The starting design was an 86-residue helical minibinder set against a winged helix-turn-helix domain-containing protein from Pseudomonas sp. C2B4.

The target sequence: MTNFAEIPLQYPQCWRLDISNRILFDGVNQIHLTSIESVIVKSMLLKEDRVISKAELISSIGRDPDLYRGLQMSLSRLQIKFKKNAGGSHLFRTVRNRGYCLTQTIHINGGAISGGA

The starting binder: MKELIKAFKKYAKALKNLSDDEEKLRKKFAKALEKYGGDSDSDVAKVISKLIKFYLGEDDDPDGIFDALEKLAKKNPDLWYVLHHQ

Here is the predicted structure of the unmutated complex.
Amino acid sequence: MTNFAEIPLQYPQCWRLDISNRILFDGVNQIHLTSIESVIVKSMLLKEDRVISKAELISSIGRDPDLYRGLQMSLSRLQIKFKKNAGGSHLFRTVRNRGYCLTQTIHINGGAISGGA
Amino acid sequence: MKELIKAFKKYAKALKNLSDDEEKLRKKFAKALEKYGGDSDSDVAKVISKLIKFYLGEDDDPDGIFDALEKLAKKNPDLWYVLHHQ
Repeated sequence: MTNFAEIPLQYPQCWRLDISNRILFDGVNQIHLTSIESVIVKSMLLKEDRVISKAELISSIGRDPDLYRGLQMSLSRLQIKFKKNAGGSHLFRTVRNRGYCLTQTIHINGGAISGGA
Repeated sequence: MKELIKAFKKYAKALKNLSDDEEKLRKKFAKALEKYGGDSDSDVAKVISKLIKFYLGEDDDPDGIFDALEKLAKKNPDLWYVLHHQ
């Protein structure tokens, strides 16, 4: 077990996603997500190989990957919102030729009961 | 029209990078709307309105903005090229 005093606590760098209330929070900051933004974050979080493609994200919000044009605007708005609330840190990054992956540690905080509201 | 297309090209480029604050964006769109939106049926006014609503968080799905842009692009070939051939 690593010495507690030598490693920064994970809590300031660890986020929680409250799916029911669509809130992303870390104990200090609370970020309200729209319906599409919540699905995007959840889909990135649950992807087993950690990289989710554009087509997979579009499918997860319930749209046709061949026709839908709105994903990048939603991703941009979500990233801007996160950076404003998290001191300039990024929520996700592009993985060239593959898609997107989270750059934050996020845990799902449970279903029907708000954890931080 | 040429000034609005120029402003939109700058805005589209900036979408990938952030972080003009919401107030600056709102002021830019309001000024463009004043110049081109005297006709409330204008395709330009529709695009600006949808952009404002999306960035204010009043609309969640931005796909309708592209429908409005396609309609505008049918009248403005230079805009059509920017939308499809970046």

The binder's F54, P62, I65 and F66 gathered around the target's M73, while its aspartates from 59 to 67 met the target's R63, R69 and R77. Farther along the target, the binder's L15 and L18 reached S76 and I80. All the structures and binding effects that follow came from calculation rather than experiment. Each variant was compared with the template, meaning the best design up to that point.

The first variant combined E to D at position 34, I to R at position 48 and L to Q at position 51. Only L51 had reached the target, grazing M73. Computed binding went down sharply, and no reliable bound arrangement emerged. Replacing two hydrophobic helix residues with polar ones may have weakened the binder's core, though the changes were not tested separately.

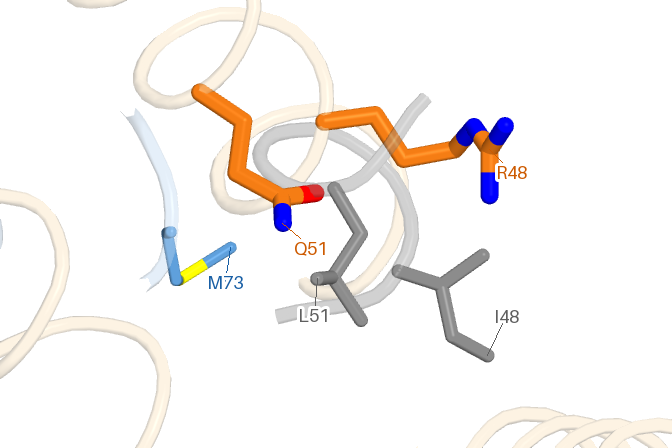
L to Q at position 51 and I to R at position 48 near the target's M73, with old side chains gray, new ones orange and target residues blue. The close-ups each come from a single predicted structure, whose polar contacts are dashed; the discussion ignores those that don't recur across predictions.

Next came D to E at position 78, in the binder's fifth helix, where the aspartate had no lasting contact with the target. Predicted affinity was essentially unchanged. The glutamate also stayed clear, keeping the same charge away from the interface, and the template was retained.

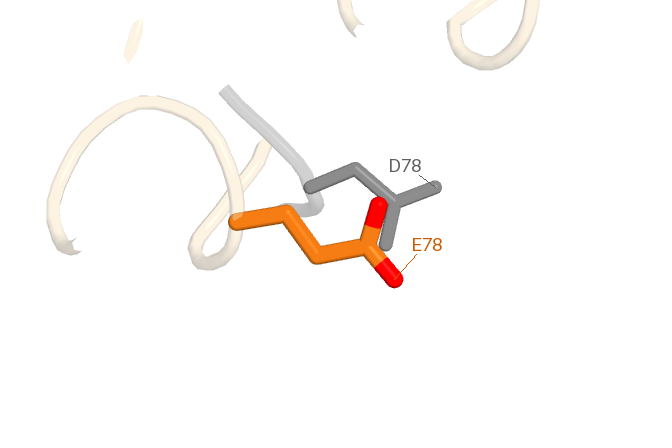
D to E at position 78, with no target residue near enough to draw.

Another variant made L to F at position 18, S to T at position 19 and D to Y at position 67. L18 had rested on the target's I80, S19 had brushed it, and D67 had formed a salt bridge with R69. The set was computed to be highly unfavorable and gave no dependable pose. Losing the salt bridge was one possible cause among the three changes.

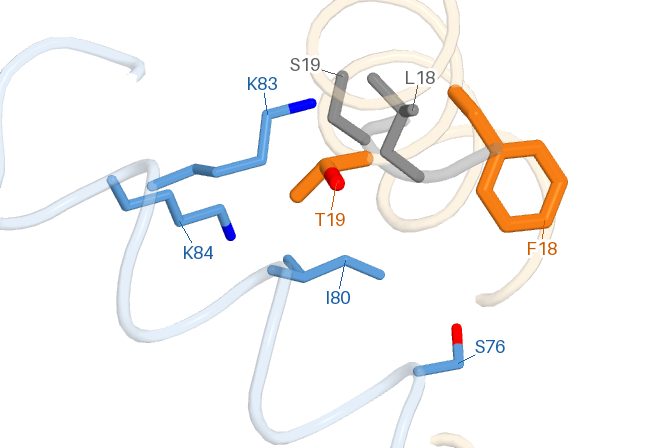
L to F at position 18 and S to T at position 19, with the target's S76, I80, K83 and K84.

E to V at position 22 altered a second-helix residue that only skimmed the target's K84. This variant was expected to be a much weaker binder, and its placement was uncertain. Valine lacks the charge and suits helices less well, but so faint a contact did not explain so large a loss.

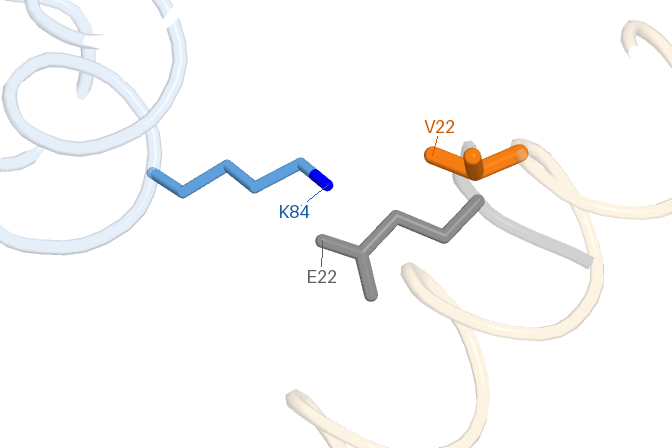
E to V at position 22, beside the target's K84.

Its neighbor, changed from D to A at position 21, had made no consistent target contact. Predicted affinity fell steeply, with no convincing complex. The contacts offered no explanation, although aspartate near the start of a helix often stabilizes it.

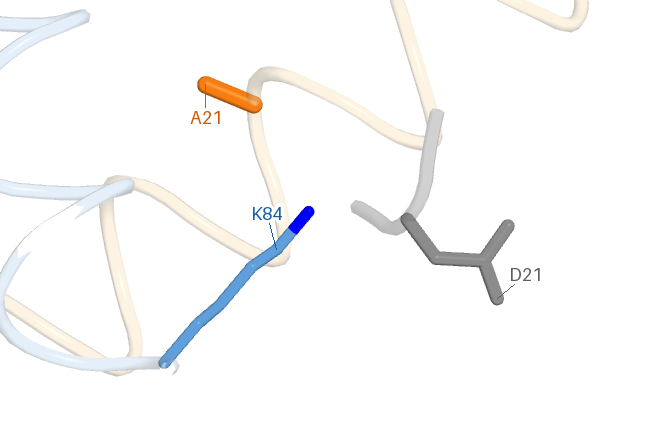
D to A at position 21, with the target's K84.

In the fourth helix came D to H at position 63. The aspartate had lain against the target's Y68 and held R69 through a backbone hydrogen bond and a salt bridge. The change was predicted to impair binding severely, leaving the pose unresolved. A bulkier, largely neutral ring probably could not replace a small carboxylate there.

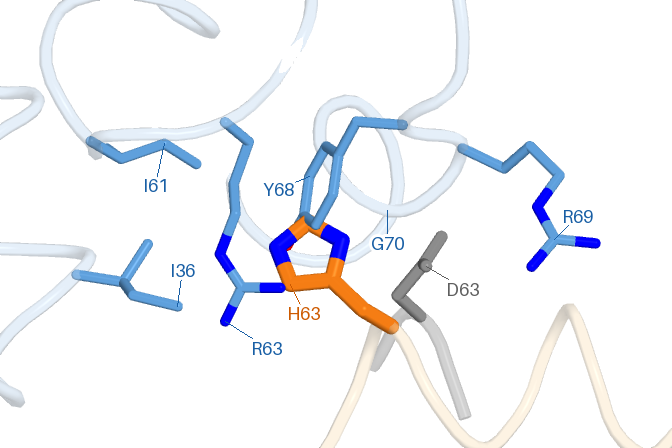
D to H at position 63, facing the target's R63, Y68, R69 and G70.

F to Q at position 66 replaced a ring that had leaned on the target's R69 and M73. Computed binding dropped a long way, and the binder found no clear placement. Glutamine presumably gave poorer cover to the methionine and the arginine's hydrocarbon stem.

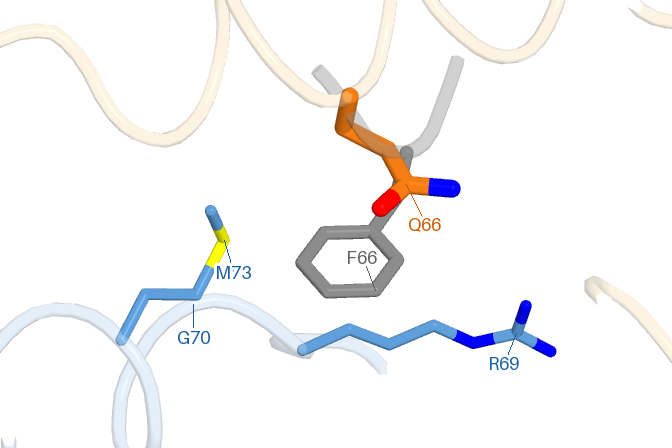
F to Q at position 66, with the target's R69, G70 and M73.

L to D at position 18 changed the loop residue that sat on the target's I80. It was computed to be strongly unfavorable, with no trustworthy pose. A short, charged side chain was likely a poor partner for isoleucine, since burying a carboxylate means stripping away its water.

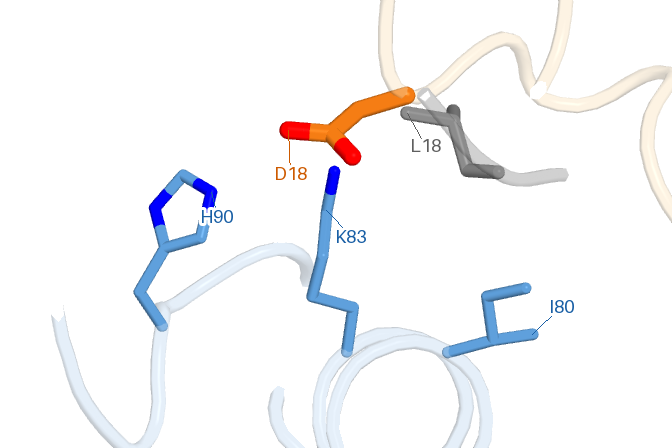
L to D at position 18, near the target's I80, K83 and H90.

With P to Q at position 62, the change fell at the start of the fourth helix, where proline nestled against the target's G70 and M73. Predicted affinity decreased greatly, and the complex could not be placed with confidence. The compact, rigid ring may have both fitted this spot and set the local backbone.

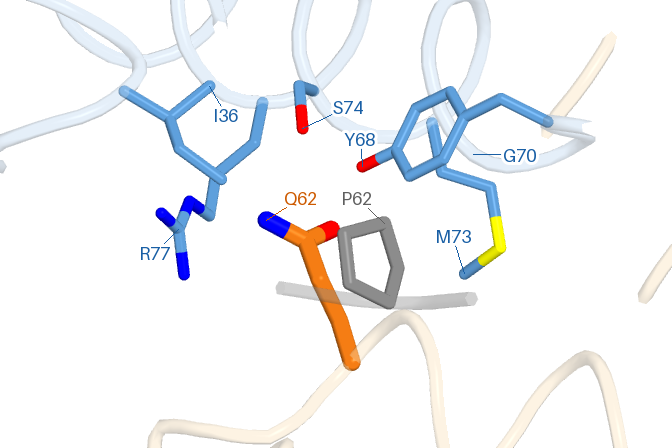
P to Q at position 62, among the target's Y68, G70, M73 and S74.

The following variant joined K to A at position 16, F to L at position 54 and D to Y at position 67. K16 had just reached the target's Q72, and D67 had paired with R69. F54 had lain across M73, S74 and R77, with a backbone hydrogen bond to R77. The result was expected to be a far weaker binder and had no settled pose. Reduced packing or the missing charge could each have contributed.

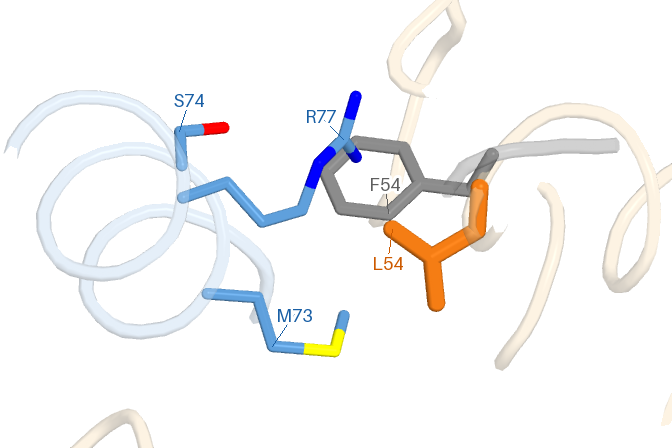
F to L at position 54, with the target's M73, S74 and R77.

Then came L to F at position 18, R to F at position 26 and E to D at position 70. L18 had touched the target's I80, R26 had no regular partner, and E70 had only grazed R69. Computed binding went up greatly, and this variant became the template.

F18 now lay against the target's L75, S76, Q79 and F92, and D70 formed a salt bridge with R69, while F26 stayed off the target. Elsewhere, the binder's E22 gained a hydrogen bond to S76 and packing on I80, and the backbone of L15 bonded to Q72. D63 lost its salt bridge with R69. The larger ring plausibly filled a partly hydrophobic patch, but no change could take sole credit, and F18 had also appeared in an unfavorable combination.

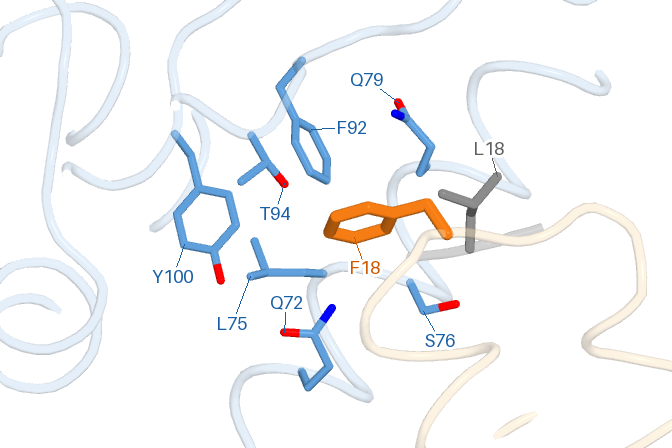
L to F at position 18, with the target's L75, S76, Q79 and F92.

On this template, E to V at position 22 was tried again, now replacing a glutamate that engaged the target's S76 and I80. It was predicted to impair binding greatly. Valine touched S76 without the hydrogen bond, the binder's F18 left L75 and picked up I80, and L15 lost Q72 and M73. Glutamate may have helped seat this region, though the earlier loss, seen without that hydrogen bond, suggested a further role.

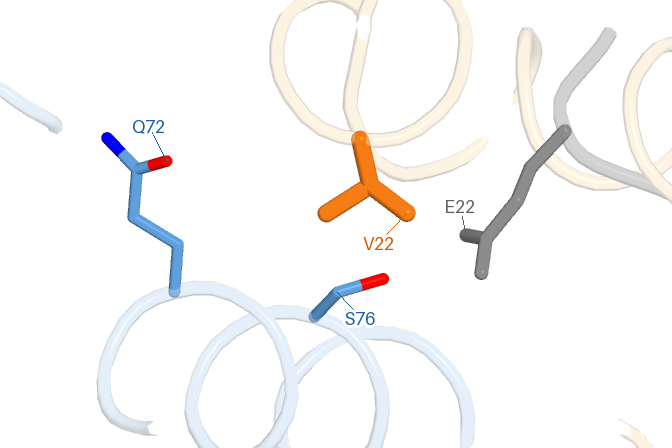
E to V at position 22, with the target's Q72 and S76.

A further variant paired E to V at position 22 with G to P at position 37 and P to D at position 62. E22 had held the target's S76 and I80, G37 had no stable contact, and P62 had met G70 and M73. Predicted affinity plunged, and no credible pose remained. The valine was already costly alone, so the other changes could not be judged.

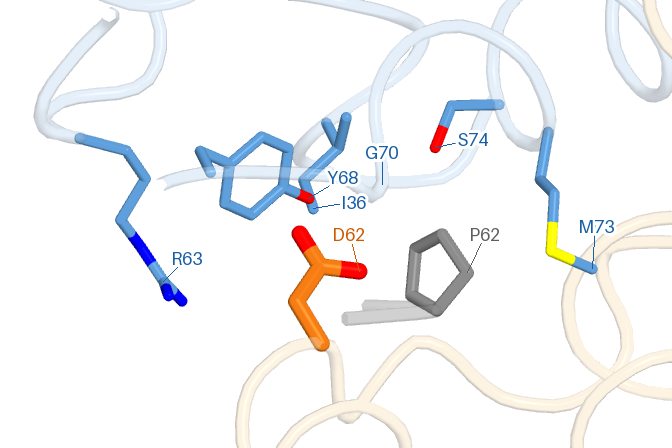
P to D at position 62, near the target's Y68, G70 and M73.

D to K at position 61 reversed the charge of a loop residue that had touched the target's I36, hydrogen-bonded to Y68 and formed a salt bridge with R63. Computed binding went down heavily, with the binding mode left uncertain. Lysine would be expected to repel the arginine that aspartate had attracted.

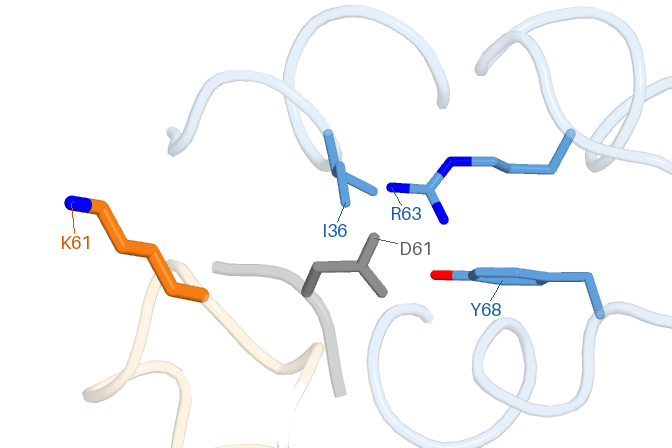
D to K at position 61, with the target's I36, R63 and Y68.

In the first helix, A to Q at position 12 changed a residue with no persistent target contact. It was computed to be favorable, and the variant became the template. Glutamine made no lasting contact either, so the interface did not account for the gain.

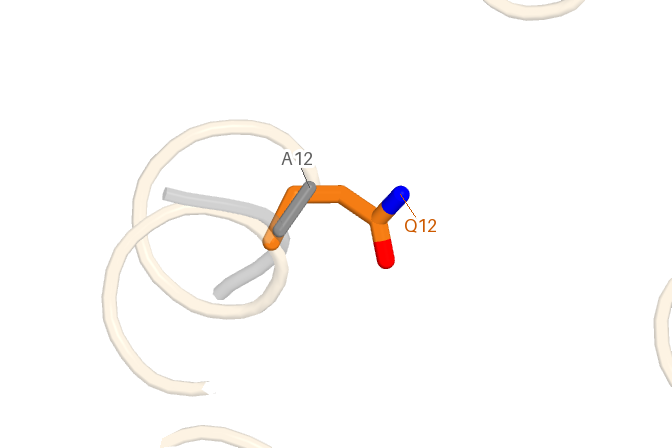
A to Q at position 12, with no target residue within drawing range.

F to E at position 54 replaced the residue that covered the target's M73 and R77 and bonded to R77 through its backbone. Predicted affinity decreased. Glutamate made no steady contact, despite the nearby arginine. The binder's D60 lost its salt bridge to R77, I65 left M73, and F18 lost a backbone bond to K83. New contacts from Y11 to M73, L15 to Q72 and E23 to K84 evidently did not compensate, suggesting that the ring supported the surrounding interface.

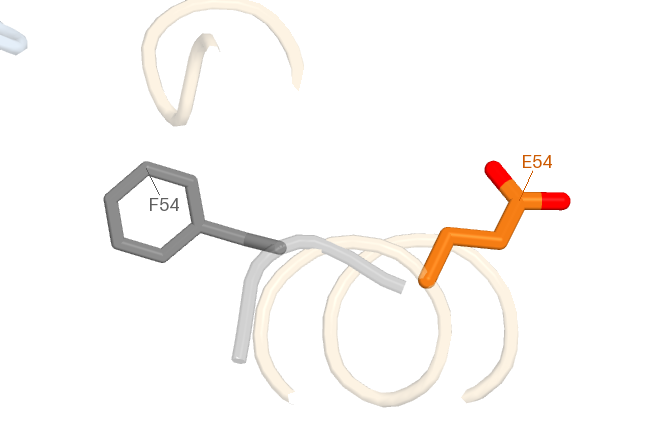
F to E at position 54, with no target residue close enough to show.

D to Y at position 60 changed a loop aspartate that had hydrogen-bonded to the target's T34 and the backbone of S35 and I36, and had paired with R77. The variant was expected to be a much weaker binder and lacked a reliable pose. A small carboxylate suits backbone NH groups at a helix's start, and tyrosine probably matched neither the space nor the charge.

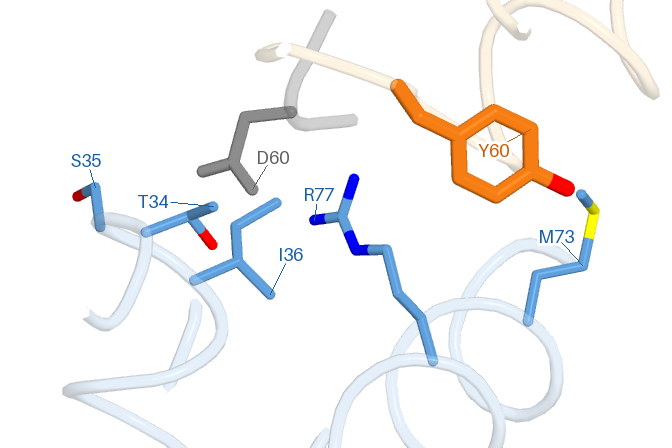
D to Y at position 60, with the target's T34, S35, I36 and R77.

Another variant brought together F to L at position 54, D to V at position 61 and D to P at position 70. F54 had covered the target's M73 and R77, D61 had engaged I36, R63 and Y68, and D70 had paired with R69. The combination was predicted to impair binding drastically, with no well-defined complex. It removed salt-bridging charges, shrank a ring and put proline inside a helix, any of which might have mattered.

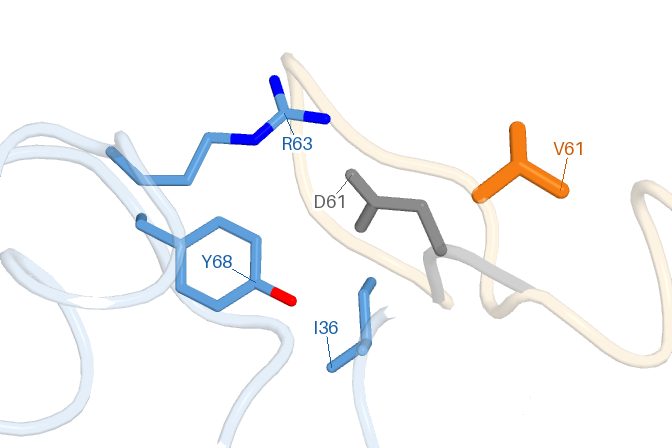
D to V at position 61, beside the target's I36, R63 and Y68.

The best design overall carried A to Q at position 12, L to F at position 18, R to F at position 26 and E to D at position 70. Its interface was confidently modelled, and it was expected to be a far stronger binder than the start.

Its sequence: MKELIKAFKKYQKALKNFSDDEEKLFKKFAKALEKYGGDSDSDVAKVISKLIKFYLGEDDDPDGIFDALDKLAKKNPDLWYVLHHQ

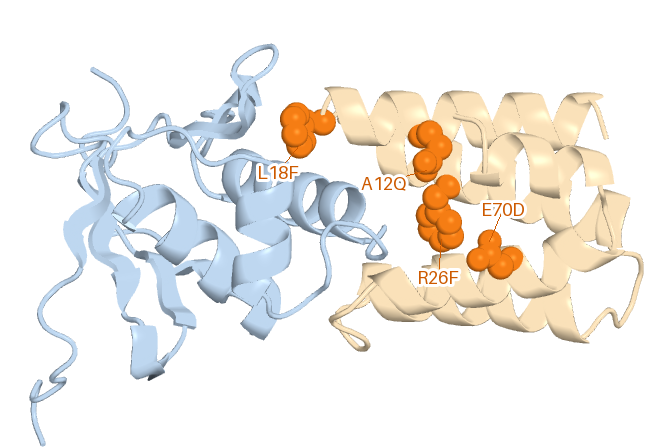
The final complex, with the target pale blue, the binder pale orange and side chains that differ from the start as orange spheres.

For this target, the predictions favored a nonpolar cover over M73, supplied by the binder's F54, P62, I65 and F66, with acidic residues around it. Aspartate at 60 fitted the target's T34 to I36 and R77, at 61 it met R63 and Y68, and at 63 it bonded to the backbone of R69 and G70. The binder's D67 and D70 paired with R69, though neither was tested alone.

At the other patch, the best model placed the binder's F18 toward the target's F92 and E22 against S76 and I80, with L15 and K16 at Q72 and D20 at K83. The predictions argued against polar replacements at binder positions 54, 62 and 66, aspartate at 18, valine at 22, and bulky or positive substitutes for the aspartates at 60, 61 and 63. They also favored keeping D21 and adopting Q12, whose effects no direct contact explained.